Edits to a minibinder against a CpXC domain-containing protein

The target was a CpXC domain-containing protein from Bacteroidota.

Target sequence: MSKRLEAKITCPSCGNQFDFTLYRTIWGEYPENRELVMSNKINVATCPRCNKQTKLPFPFMYTNAERQFAVWWEPEFDAQIGKDSEGYVQMMGPGNYLAAAPRIKDWNEFKQTIIKFESGELKAKPAVISQDE

Starting binder: VNVFTRVEGGKLYLELYDEESGLYYEVPLNLDGSNVDEFVSILASKIKEFEDPDEVFFKAMLKMKKVLKKRIYNRVLMKLERIFV

All structures and outcomes here were computed, and none was measured in an experiment.

Mutant 1 made the binder edits F57S and E81K. F57 had packed on target M91, while E81 had packed on target M92 and L98 and hydrogen-bonded to Y97. Against the target, the pair made for a far worse predicted binder. No reliable pose emerged. Lost cover over M91, the charge reversal, or both may have been responsible.

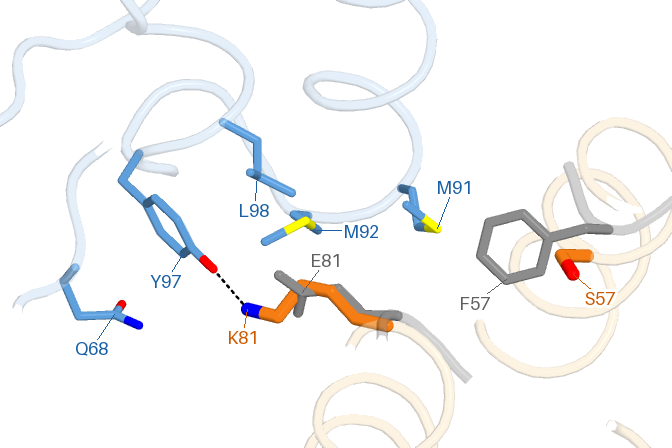
F57S and E81K near target M91, M92, Y97 and L98, with old side chains gray, new ones orange and target residues blue. Here and below, any dashes link polar atoms that lie close in one sampled model; the description keeps to bonds found in a majority of the models.

Mutant 2 combined L16I, S41K, F58Y and E81L. Binder L16 and S41 had no steady target contact, and F58 had rested on target G87, Q90 and M91. Next to the starting design, this variant was predicted to bind about equally well, and it was not kept. Y58 hydrogen-bonded to target D84 and stayed on M91, and L81 packed on M92. Binder R82 traded its salt bridge with target E29 for a backbone hydrogen bond to M1. Gains and losses may have cancelled.

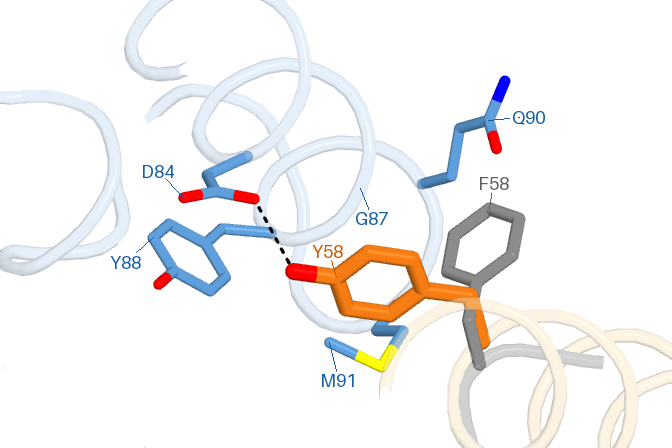
F58Y beside target D84, G87, Q90 and M91.

Mutant 3 carried D54L, F57A, L77D and E81A. Besides F57 and E81, it replaced D54, which had formed a salt bridge with target K3, and L77, which had packed on target M91 and M92. The predicted verdict was a greatly impaired binder. Its placement was uncertain, plausibly because it lost the salt bridge and nonpolar packing while putting a charge against the methionines.

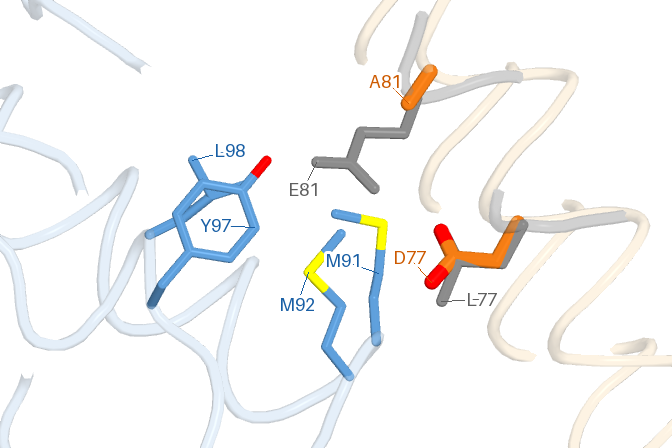
L77D and E81A overlaid on the earlier pose, near target M91, M92 and L98.

Mutant 4 paired F58N with V85Y. Binder F58 had lain against the target helix bearing M91, and the terminal V85 had packed on target Y88 and L98, its backbone hydrogen-bonded to T25. These edits made for a far worse binder in the prediction. No dependable pose was found. Asparagine may have been too polar for its site, or tyrosine too bulky.

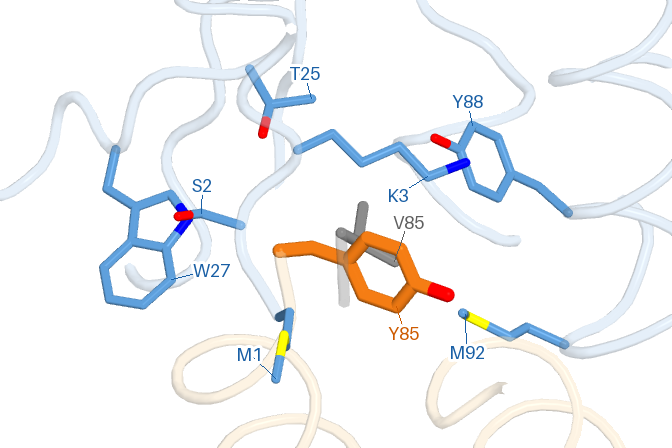
V85Y near target T25, W27 and Y88.

Mutant 5 joined F58Y to L77R, replacing two residues that had packed on target M91. Compared with the starting design, it was expected to bind far worse, and it had no credible pose. Because F58Y had been tolerated in mutant 2, the likelier cause was the charged arginine facing target M91 and M92.

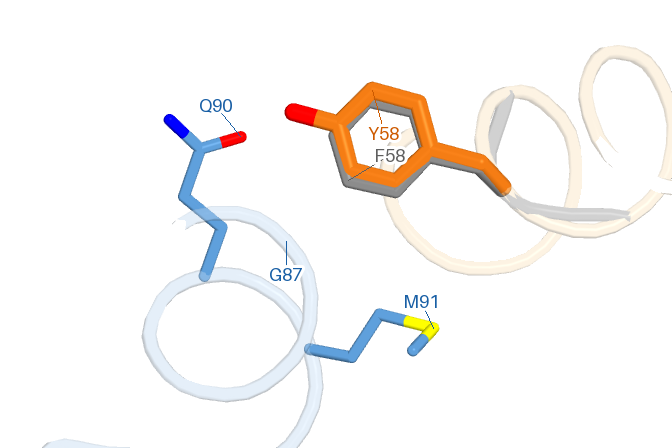
F58Y overlaid on the earlier pose, near target G87, Q90 and M91.

Mutant 6 introduced L77W and V85L. Binder L77 had touched target M91 and M92, and V85 had touched T25, Y88 and L98. The computed verdict was an improved binder, which became the best design so far. W77 covered both methionines and reached target L98, while the L85 backbone added a hydrogen bond to target W27. Binder K65 and Y73 gained packing on the methionines, though E81 left M92 and L98. Larger nonpolar side chains probably filled this surface better.

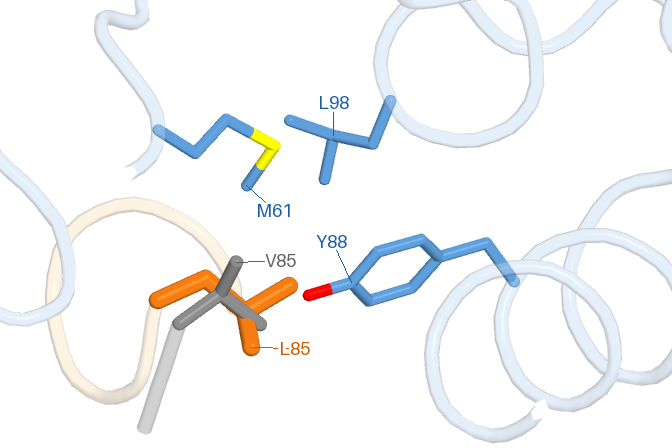
V85L beside target M61, Y88 and L98.

Mutant 7 carried F58K, V67F, W77A and L85I. Binder F58 and W77 had both packed on target M91, L85 had bonded to T25 and W27, and V67 had no steady contact. The set made for a worse predicted binder than mutant 6. K58 hydrogen-bonded to target Q90, but A77 only grazed M92, I85 lacked the W27 bond, and the new packing by binder K65 and Y73 disappeared. Removing the large ring probably contributed.

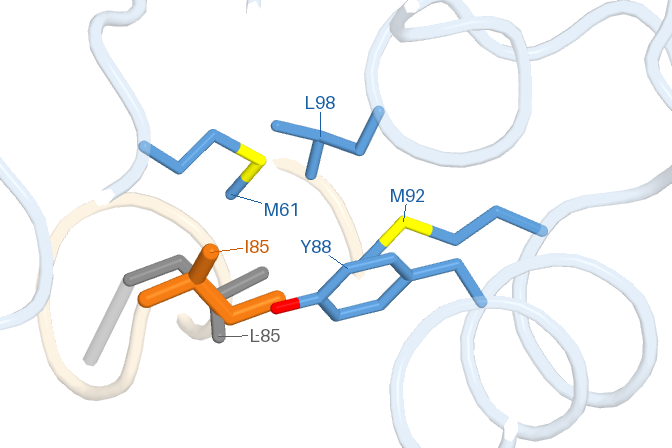
L85I beside target M61, Y88, M92 and L98.

Mutant 8 paired L62W with E81A. Binder L62 had packed on target Q90 and M91, and E81 had packed on and hydrogen-bonded to Y97. Next to the best design so far, it was predicted to bind far worse. The pose was unresolved. Tryptophan may have crowded the target helix, or alanine left a gap.

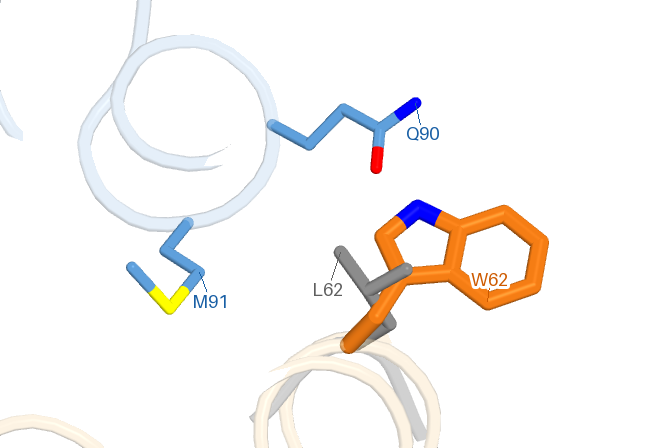
L62W near target Q90 and M91.

Mutant 9 made K48M and W77L. Binder K48 had no steady contact, whereas W77 had spanned target M91, M92 and L98. The modelled verdict was an impaired binder. The pose shifted and L77 reached only M92. Binder L85 picked up target M91, but K65 and Y73 lost their methionine packing. This suggested that the tryptophan mattered in mutant 6, although K48M was not tested separately.

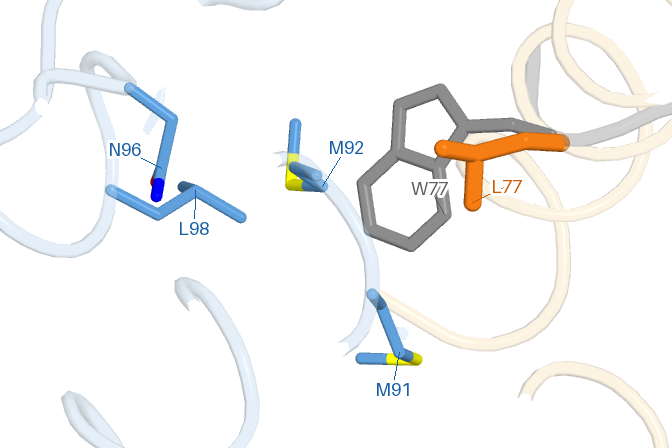
W77L beside target M91, M92, N96 and L98.

Mutant 10 combined F57H, M61Y, Y73L and R82K. Binder F57 and M61 had packed on target M91, Y73 had hydrogen-bonded to its backbone, and R82 had only brushed the target around W27 and E29. Together these made for a far worse predicted binder, with no trustworthy pose. Disturbing several neighbors of M91 at once was a likely cause.

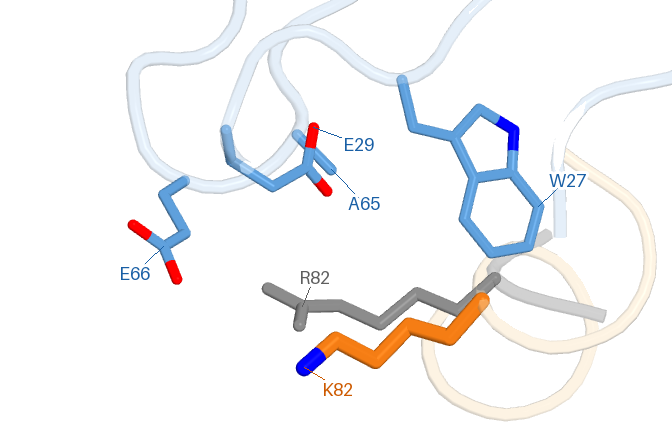
R82K overlaid on the earlier pose, near target W27, E29, A65 and E66.

Mutant 11 paired F58L with E81L. Binder F58 had rested on target G87, Q90 and M91, and E81 on Y97. Relative to mutant 6, it was predicted to bind better, and it became the best design so far. L58 kept G87 and M91, and L81 packed on target W27 and L98. Binder K65 now hydrogen-bonded to the M91 backbone, and L85 left Y88 but gained T25 packing and a backbone bond to K3. Leucine plausibly suited the nonpolar surface at W27, but E81L had brought no net gain in mutant 2, so its neighbors may have mattered.

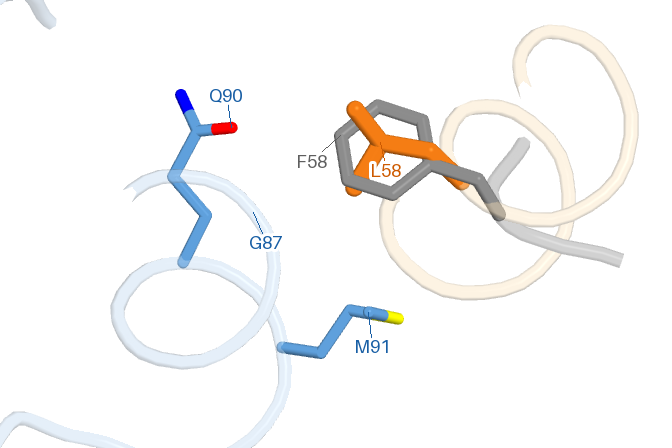
F58L beside target G87, Q90 and M91.

Mutant 12 carried D54N and W77H. Binder D54 had paired with target K3, and W77 had covered M91, M92 and L98. The predicted verdict was a greatly impaired binder. No pose could be assigned with confidence. Asparagine cannot form the salt bridge and histidine is smaller and more polar than tryptophan, so either could have contributed.

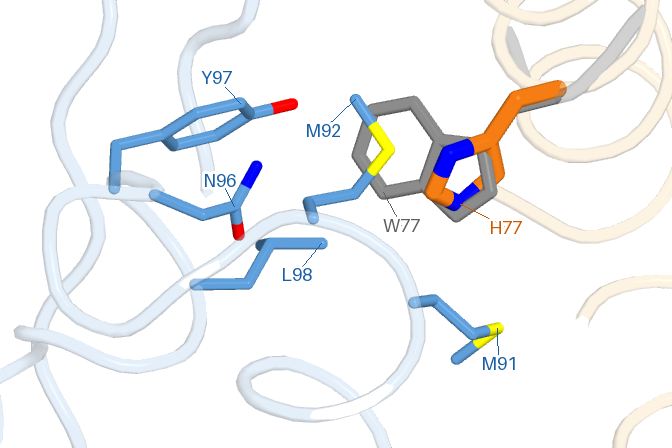
W77H overlaid on the earlier pose, near target M91, M92 and L98.

Mutant 13 made E51K in a binder loop and A60S in its second helix, where neither residue had steadily touched the target. The pair made for a worse predicted binder than mutant 11. The new residues also stayed clear, while binder Y73 lost its packing on target M91. Serine may have weakened the helix, but the contacts did not establish a cause.

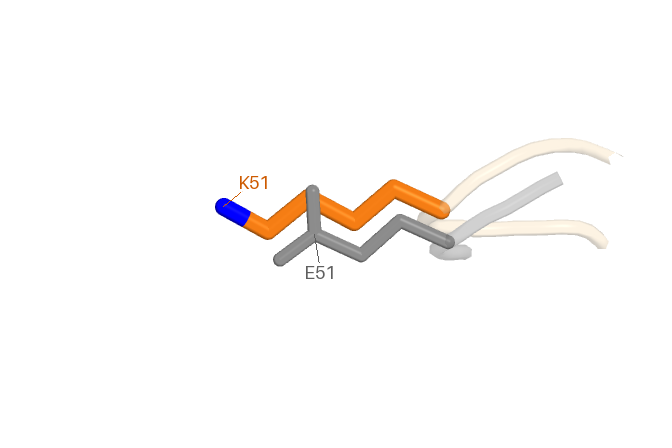
E51K, with no target residue close enough to draw.

Mutant 14 combined Y73F, R82Y, F84N and L85V. Binder Y73 had bonded to the target M91 backbone, R82 had packed on M1 and W27, F84 had grazed K3, and L85 had packed on target T25, W27, M61 and L98. Beside the best design so far, it was expected to bind far worse. Its position was uncertain. Losing the tyrosine hydroxyl and shortening the terminal side chain were plausible causes.

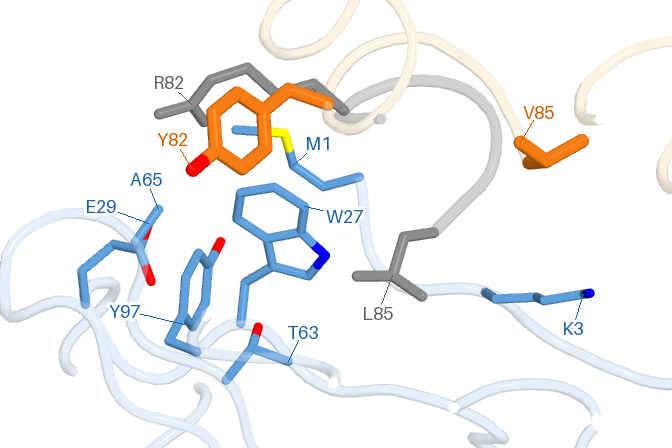
R82Y and L85V overlaid on the earlier pose, near target M1, K3, W27 and E29.

Mutant 15 carried M61E, L62F, R82S and L85Y. Binder M61 and L62 had packed on target M91, and R82 and L85 on W27. The computed verdict was a greatly impaired binder, without a reliable pose. A charge beside M91 may have been costly, and added bulk at 62 or 85 echoed mutants 8 and 4.

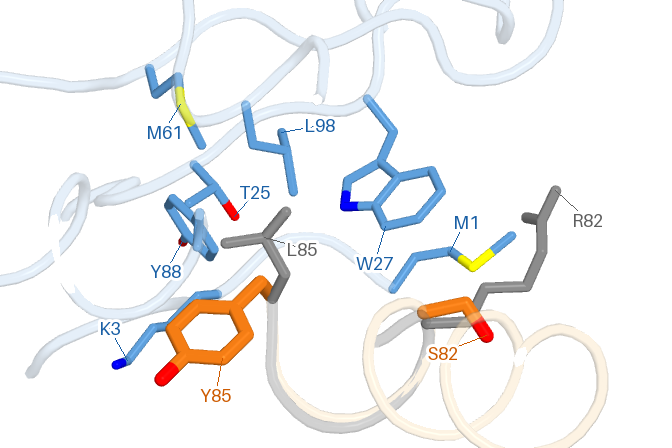
R82S and L85Y overlaid on the earlier pose, near target K3, T25, W27 and L98.

Mutant 16 made T5V, E51K, N74R and I83V. Binder N74 had lightly touched target M92, and the others had no steady contact. These edits made for a better predicted binder than mutant 11 and were kept. R74 still only skimmed M92 and the rest stayed clear, so contacts did not explain the gain. E51K appeared here too, which hinted that A60S was the liability in mutant 13.

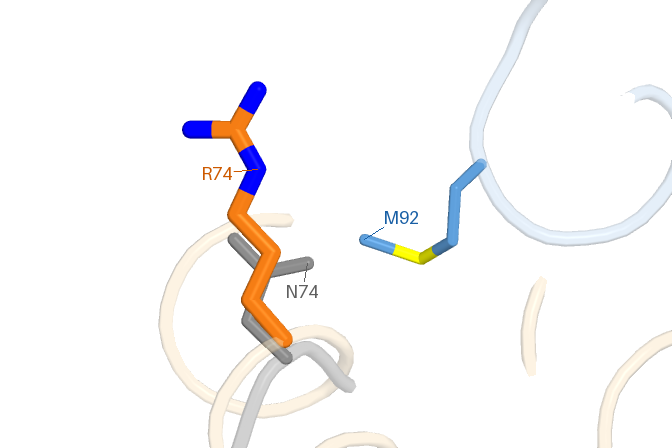
N74R near target M92.

Mutant 16 was the best overall, predicted with a confident interface to bind far better than the start. It carried T5V, E51K, F58L, N74R, L77W, E81L, I83V and V85L.

Final binder: VNVFVRVEGGKLYLELYDEESGLYYEVPLNLDGSNVDEFVSILASKIKEFKDPDEVFLKAMLKMKKVLKKRIYRRVWMKLLRVFL

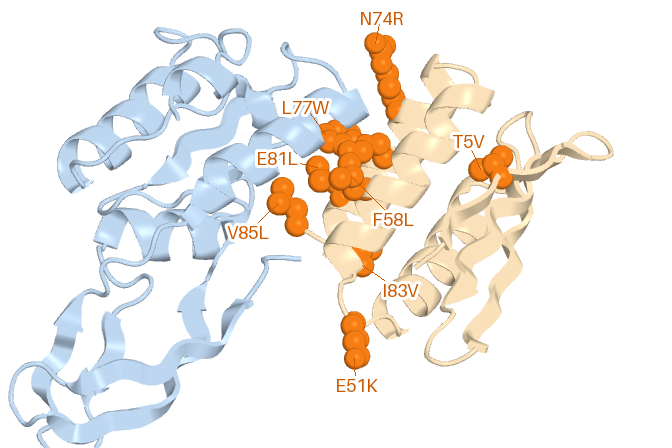
The final complex, with the target pale blue, the binder pale orange and side chains changed from the start as orange spheres.

The predictions favored nonpolar cover over target M91 and M92, supplied by binder F57, L58, M61, L62 and especially a large ring at W77. They also favored leucines at binder 81 and 85 against target W27 and L98, with the L85 backbone bonded to target K3 and T25. Polar contacts completed the interface: binder K65 and Y73 bonded to the target backbone at Q90 and M91, while D54 and R82 formed salt bridges with target K3 and E29.

The models argued against small, polar or charged residues at binder 57 and 77, a charge at 61, asparagine or lysine at 58, aromatic bulk at 62 or 85, and removal of the D54 charge or Y73 hydroxyl. Every mutant combined edits, so these single-position preferences remained inferences.